Mutating a minibinder against a Fictibacillus DUF5662 family protein

Target, a DUF5662 family protein from Fictibacillus: MPAYGKYLLYIFEHKLNVFIECWKLGLYVQAFTHDLSKLHPAEFFTYAKKFYSDEKPSEVEWQYAWLHHQHHNKHHWNYWVVDQLKREAVPIPRKFILEMICDYKSISRR

Starting binder: QDEDEYAEEEDQATLEELQDLIRKAASDDPAIREEAIDEFQAMVLDGRLIPRSPKSLESFQEFEAMI

Here is the predicted structure of the unmutated complex.
Amino acid sequence: MPAYGKYLLYIFEHKLNVFIECWKLGLYVQAFTHDLSKLHPAEFFTYAKKFYSDEKPSEVEWQYAWLHHQHHNKHHWNYWVVDQLKREAVPIPRKFILEMICDYKSISRR
Amino acid sequence: QDEDEYAEEEDQATLEELQDLIRKAASDDPAIREEAIDEFQAMVLDGRLIPRSPKSLESFQEFEAMI
Repeated sequence: MPAYGKYLLYIFEHKLNVFIECWKLGLYVQAFTHDLSKLHPAEFFTYAKKFYSDEKPSEVEWQYAWLHHQHHNKHHWNYWVVDQLKREAVPIPRKFILEMICDYKSISRR
Repeated sequence: QDEDEYAEEEDQATLEELQDLIRKAASDDPAIREEAIDEFQAMVLDGRLIPRSPKSLESFQEFEAMI
């Protein structure tokens, strides 16, 4: 159980930090919605194991959770890929690039 | 095959360029941020953010998992 509690604490701290950065850039909707999918069972338990537990998920479990996150979060570039083999993507709307920047700024240390 | 070796090297260079670009985009200067956004979009449209080598997949996934 410590892994799940630690990951939950990380999620709340991360979301608060991203909220602050998003607010500075006028991303008022994304300030609230950023990374909500991390609480979905398809991601939560596998991500908690991946980063906070000695008992790592299987490769297939990890890939399913990672794909779920990519397909539910527009601030990840893989969301916008239309063909992996042809390496084709559409332009990412600016607000989601800004959200990705806020994400990065929130994890940077001073 | 020799293409796999070059692909892995290209993927590593891409990750390093991406890290530098995102660091640049985190600038409080709007002009520097706008330049970095345009460069990032070009990387996406050129297909550069899709790893060419299976050996690079985990590195790309772990980078994205941090953000």

Nothing was measured at the bench; every structure and every effect on binding is a model's prediction.

Step 1. The way I see it, I22L/A25R/L45Y in the binder was a large loss for predicted binding. On helix 1, I22 had rested against target Y104 and A25 against target I101; their replacements only grazed the target. On helix 2, Y45 lost the contacts of L45 with target V90 and P91. These nonpolar patches may have suited bulky polar groups poorly. The starting binder remained the template.

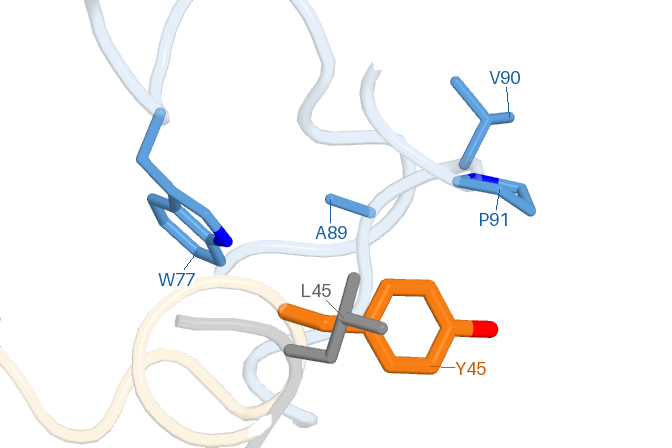
L45Y near target V90 and P91, with the old binder laid onto the new pose, the old side chain gray, the new one orange and target residues blue. Throughout, dashed lines are the polar contacts of just the one model drawn; the text follows the consensus of the predictions, so the two can differ.

Step 2. The Q61W/E64H variant was predicted to bind far less tightly than the template and was discarded. On helix 3, Q61 had hydrogen-bonded to target W62 and Q63, and E64 to target N78. The variant could not be placed reliably, so disruption of these bonds was only a possible cause.

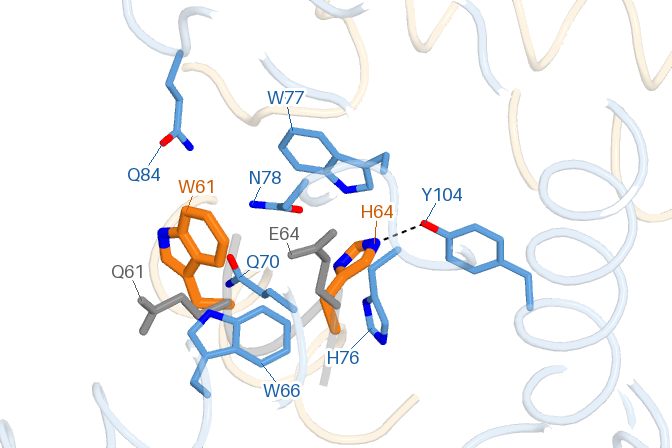
Q61W/E64H with target W66, H76, W77 and N78.

Step 3. Given A25D/R33W, predicted binding dropped, and the template stood. W33, on helix 2, gained contact with target L25 and K105, but D25 lost target I101. Both charged replacements of A25 had now appeared in weaker designs, suggesting that a small nonpolar residue suited this spot, though neither was tested alone.

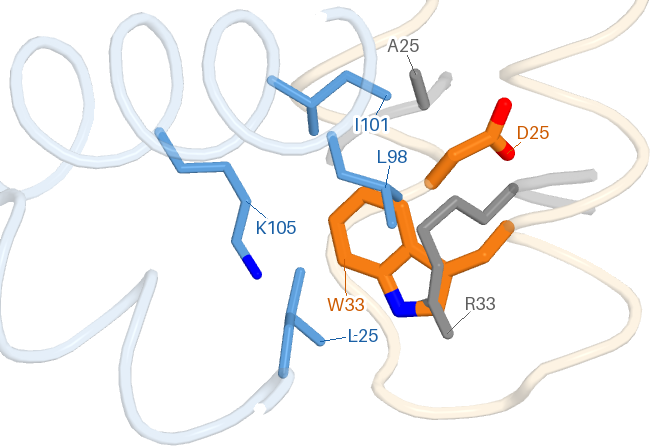
A25D/R33W with target L25, I101 and K105.

Step 4. I read F40W/L45A/Q61W as a large predicted loss, and it was set aside. F40, on helix 2, had lain against target W77, I97 and M100, where tryptophan may have been too large, while alanine offered less surface to target P91. With no dependable pose, and Q61W shared with step 2, the blame could not be assigned.

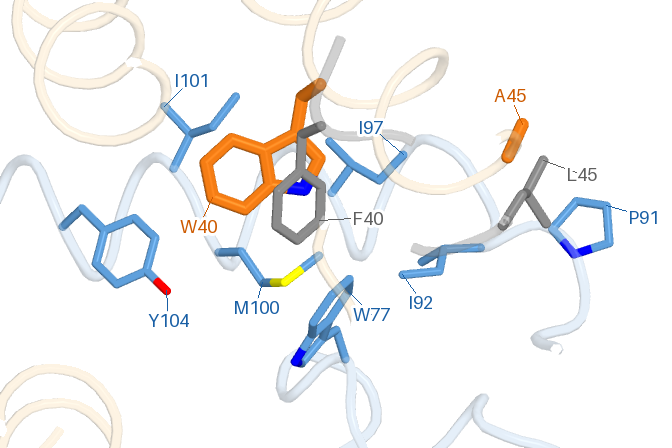
F40W/L45A with target W77, P91, I97 and M100.

Step 5. The L49Y/I67Q complex was modelled as much weaker than the template's, and neither mutation was kept. Loop residue L49 had leaned on target W77, and the terminal I67 on target M100 and D103. No trustworthy pose emerged, but a polar amide was plausibly a poor partner for methionine.

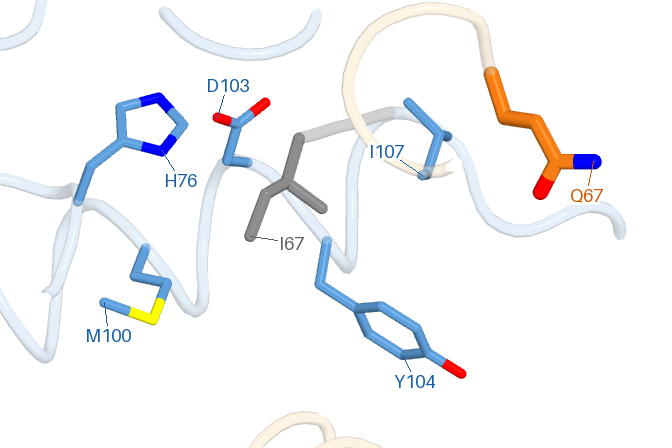
I67Q near target M100 and D103, with the variant laid onto the earlier design's pose.

Step 6. With I37Q/Q41V, predicted binding fell sharply, leaving the template unchanged. On helix 2, I37 had covered target I97 and I101, while Q41 had hydrogen-bonded to the backbone of target I92. The mutations put a polar group at a greasy site and removed a bonding amide. Either could have mattered, as the variant's placement was uncertain.

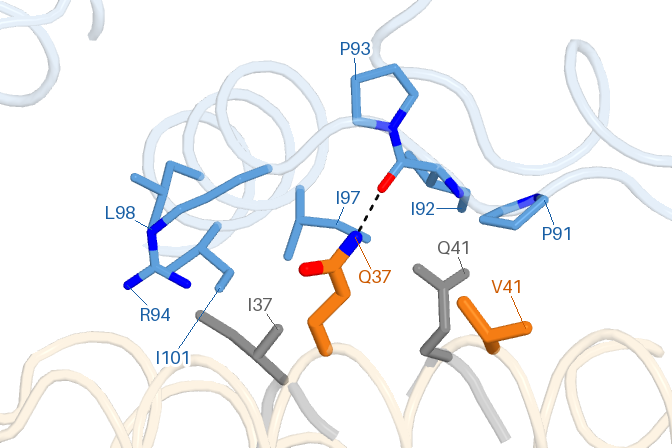
I37Q/Q41V with target I92, I97 and I101.

Step 7. To my eye, L45V/I67L was a gain for predicted binding, and it became the template. V45 kept target P91 while giving up V90. L67 kept target M100 and exchanged D103 for Y104, arguably a better match for a hydrocarbon side chain. Binder E64 and A65 also settled against target W66, so the benefit may have come partly from elsewhere.

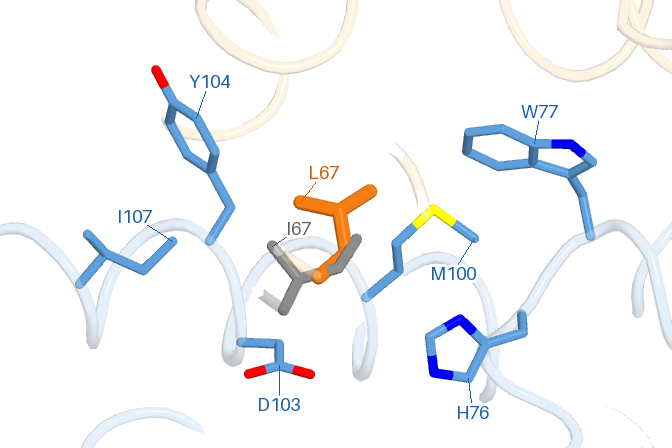
I67L with target M100, D103 and Y104.

Step 8. The I22L/F40Y/L57R variant was predicted to bind more tightly than the template and replaced it. L22 stayed on target Y104, Y40 kept target I92, I97 and M100 but left W77, and R57 on helix 3 only brushed target Q63. Binder I37 and Q41 gained contacts with target L98 and I97, respectively. No single mutation clearly explained the gain, but I22L was evidently tolerable despite step 1.

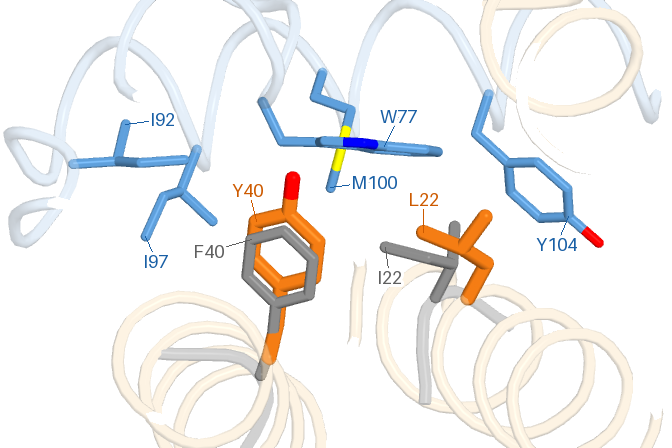
I22L/F40Y with target I92, I97, M100 and Y104.

Step 9. Given G47I/F63N, predicted binding dropped steeply, and both were rejected. In the loop, I47 kept the backbone hydrogen bond to target R87 and added contact with R87 and A89. On helix 3, N63 lost a faint touch on target W77. The loop may have needed glycine's flexibility, or helix 3 its phenylalanine; the local contacts did not explain so large a fall.

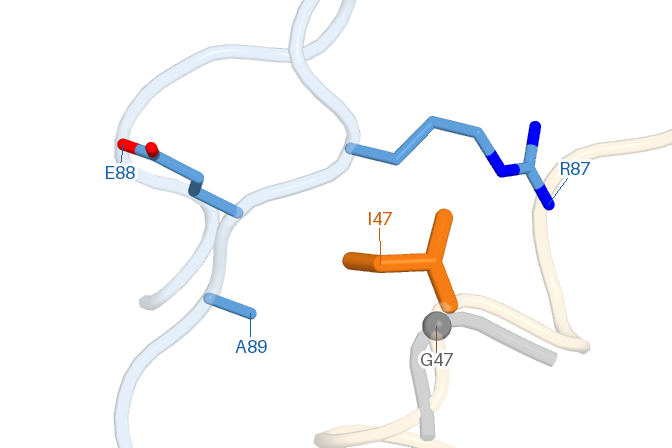
G47I with target R87, E88 and A89.

Step 10. As I see it, Q41F/I50D/M66L was a large predicted loss, so the template stood. Phenylalanine could not reproduce the hydrogen bond from Q41 to target I92, and aspartate put a charge where loop residue I50 had met target V81. M66 had scarcely reached target I107. Without a credible pose, these explanations remained guesses.

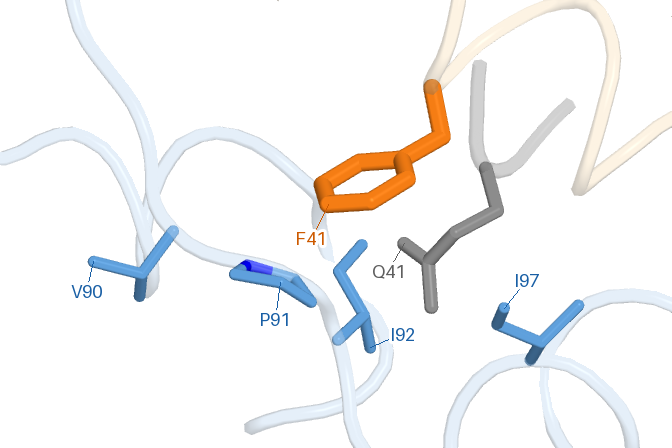
Q41F near target P91, I92 and I97, with the variant laid onto the earlier design's pose.

Step 11. The E34A/I50L/L67I variant was predicted to bind about as tightly as the template and was not adopted. L50 preserved the contacts with target V81 and R87, and I67 those with target M100 and Y104. On helix 2, A34 gave up a salt bridge to target R94. That bridge therefore seemed dispensable, and leucine and isoleucine roughly interchangeable at positions 50 and 67.

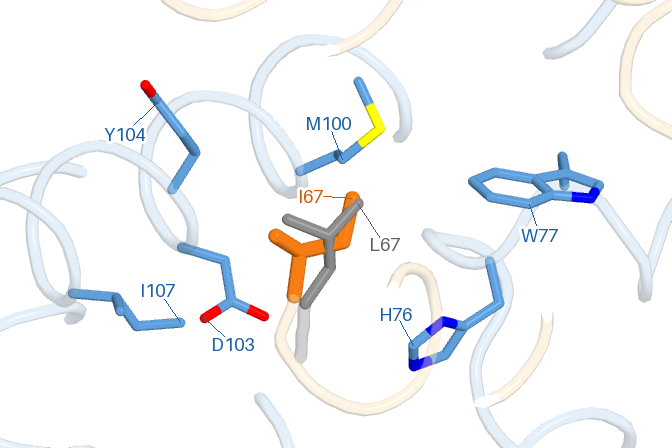
L67I with target M100 and Y104.

Step 12. With D4E/L18Y/R33A, predicted binding rose, giving a new template. On helix 1, Y18 took over the contact of L18 with target W77, where an aromatic ring could offer a broader face. Position 4 made no lasting contact before or after, and A33 shed only glancing ones. The ring was a plausible contributor, but it was not isolated.

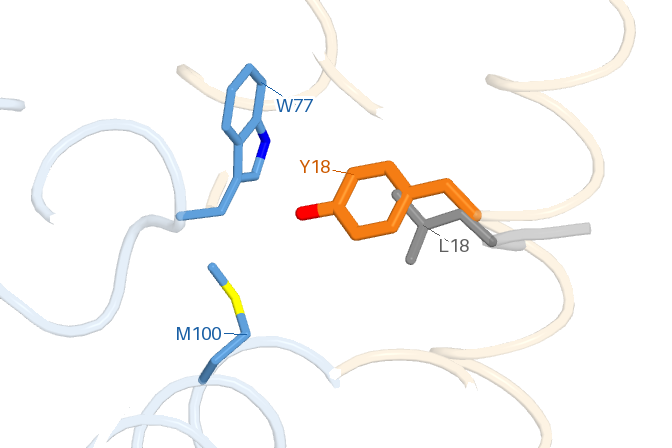
L18Y with target W77 and M100.

Step 13. I count D46E/R52K as a non-event for predicted binding, and it was not carried forward. At the end of helix 2, E46 skimmed target R87 as D46 had. In the loop, K52 still lay against R87, though without the close approach of like charges seen with R52. Neither this nor a new salt bridge from binder R57 to target E59 brought a net benefit.

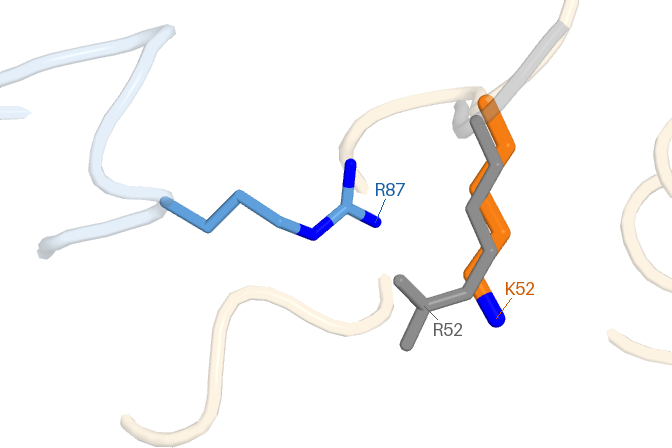
R52K with target R87.

Step 14. The Y18V/R52D/E64Y variant was predicted to bind less tightly than the template and was dropped. V18 lost target W77, probably being too short. D52 hardly reached target R87 despite its opposite charge. Y64 lay against target W66, H76 and W77 but lacked the hydrogen bonds that E64 had made to H76 and W77. Any of the three could have been costly.

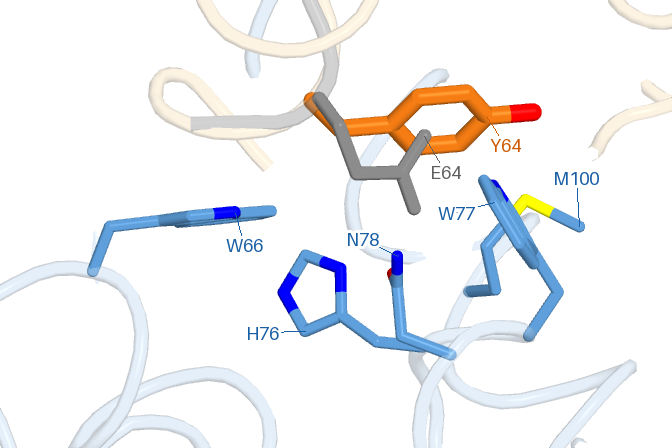
E64Y with target W66, H76 and W77.

Step 15. Given D2S/L67F, predicted binding rose, and both mutations entered the template. F67 kept target M100 and Y104, added D103 and I107, and formed a backbone hydrogen bond to target H75. Position 2 had no stable target contact in either form, so the larger ring filling this site was the likelier cause.

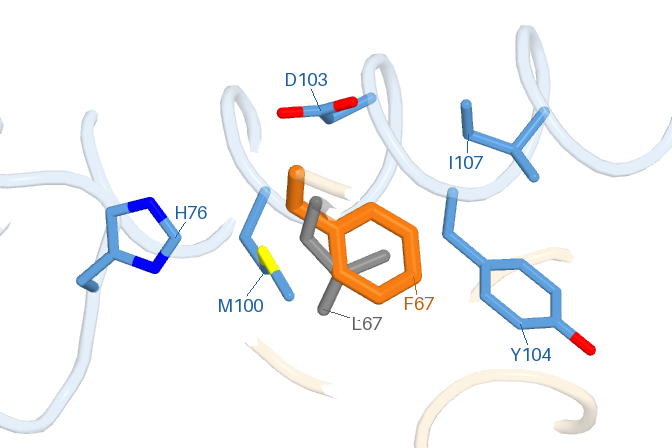
L67F with target M100, D103, Y104 and I107.

Step 16. In my view, L22N/G47Q/F67E was a large loss for predicted binding, and the template was retained. N22 kept target Y104 but lost M100. E67 touched only target D103, another acid. Q47 traded the bond to target R87 for bonds to the backbone of D83 and E88, which apparently could not offset the lost nonpolar contact.

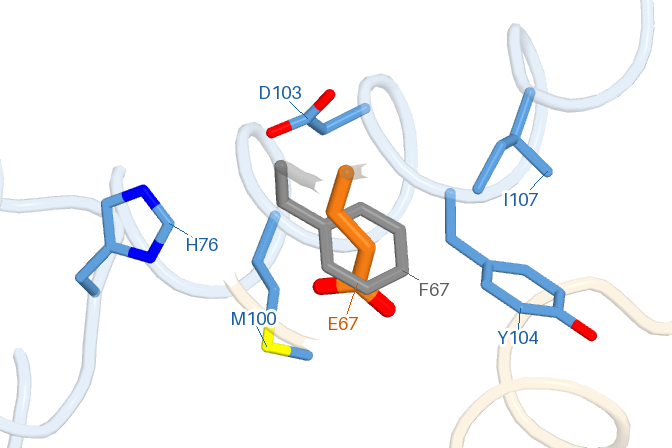
F67E with target M100, D103, Y104 and I107.

Step 17. The Q41I/A65L complex was modelled as weaker than the template's and was not kept. I41 still met target P91 and I97 but lost I92 and its hydrogen bond. L65 reached target Y47 and F51 while leaving W66. All three nonpolar replacements of Q41 had now accompanied losses, hinting that its amide mattered, although each came with other mutations.

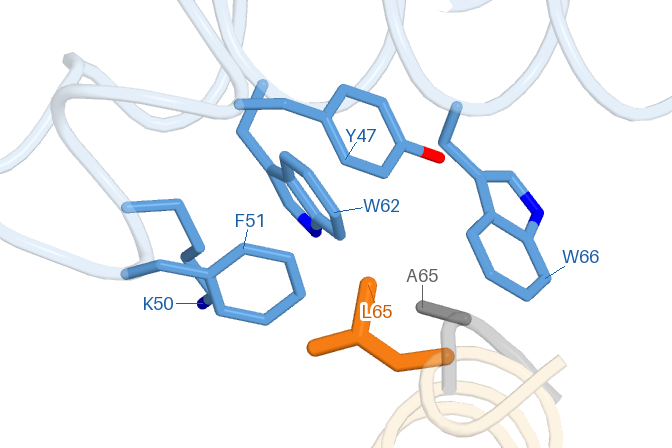
A65L with target Y47, F51, W62 and W66.

Step 18. With I37N/V44W/R52H, predicted binding fell a long way, and the template stayed. N37 left target I97, and H52 hydrogen-bonded to target R87. On helix 2, V44 had touched only target I92, whereas W44 also reached W77, W80, A89 and P91 and bonded to the backbone of V90. Binder Q41, however, lost its packing against target P91 and I92. Crowding by tryptophan or polarity at position 37 may have outweighed the new contacts.

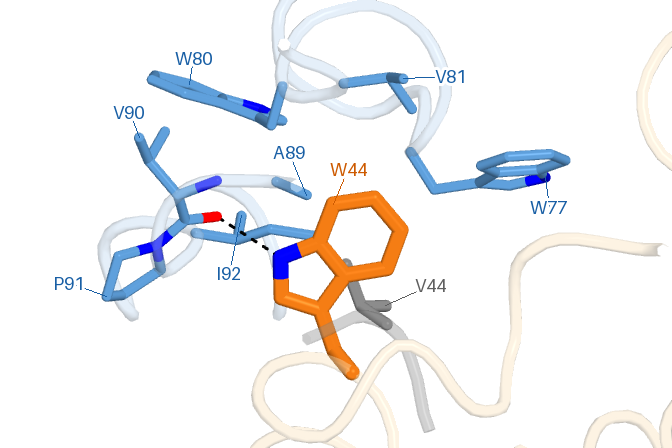
V44W with target W77, W80, A89, V90, P91 and I92.

The best design was the template from step 15, carrying D2S/D4E/L18Y/I22L/R33A/F40Y/L45V/L57R/I67F. It was predicted to bind far better than the starting binder, with a confidently modelled interface.

Final binder: QSEEEYAEEEDQATLEEYQDLLRKAASDDPAIAEEAIDEYQAMVVDGRLIPRSPKSRESFQEFEAMF

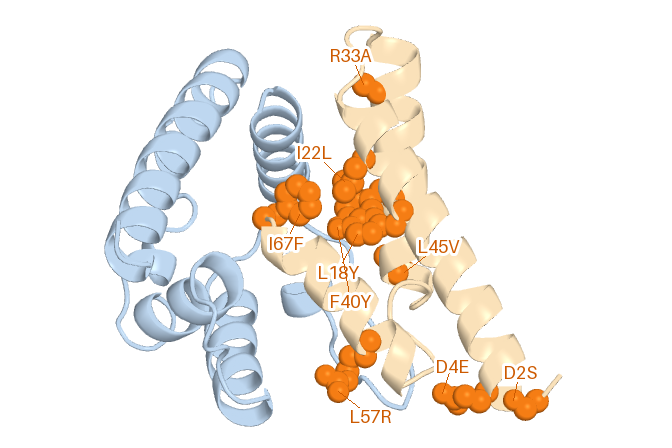
The whole final complex, with the target pale blue, the binder pale orange and side chains that differ from the start as orange spheres.

Because mutations came in groups, the lessons for single positions were inferences. The predictions favored nonpolar cover for target I92, I97, M100, I101 and Y104, supplied by binder L22, A25, I37, Y40 and V44, with a compact V45 on target P91. They favored aromatic rings at binder position 18, against target W77, and at position 67, among target M100, Y104 and I107.

The favored polar contacts were those of binder Q41 with the backbone of target I92, binder Q61 with target Q63, and binder E64 with target H76 and W77. The loop beside target R87 did best with glycine at 47 and isoleucine or leucine at 50. Salt bridges at the rim seemed to matter little.

The predictions argued against charged or amide side chains at binder positions 22, 25, 37, 50 and 67, against nonpolar replacements for Q41, and against tryptophan at 40, 44 or 61. Extra contacts from a larger residue were often not enough when established ones were lost.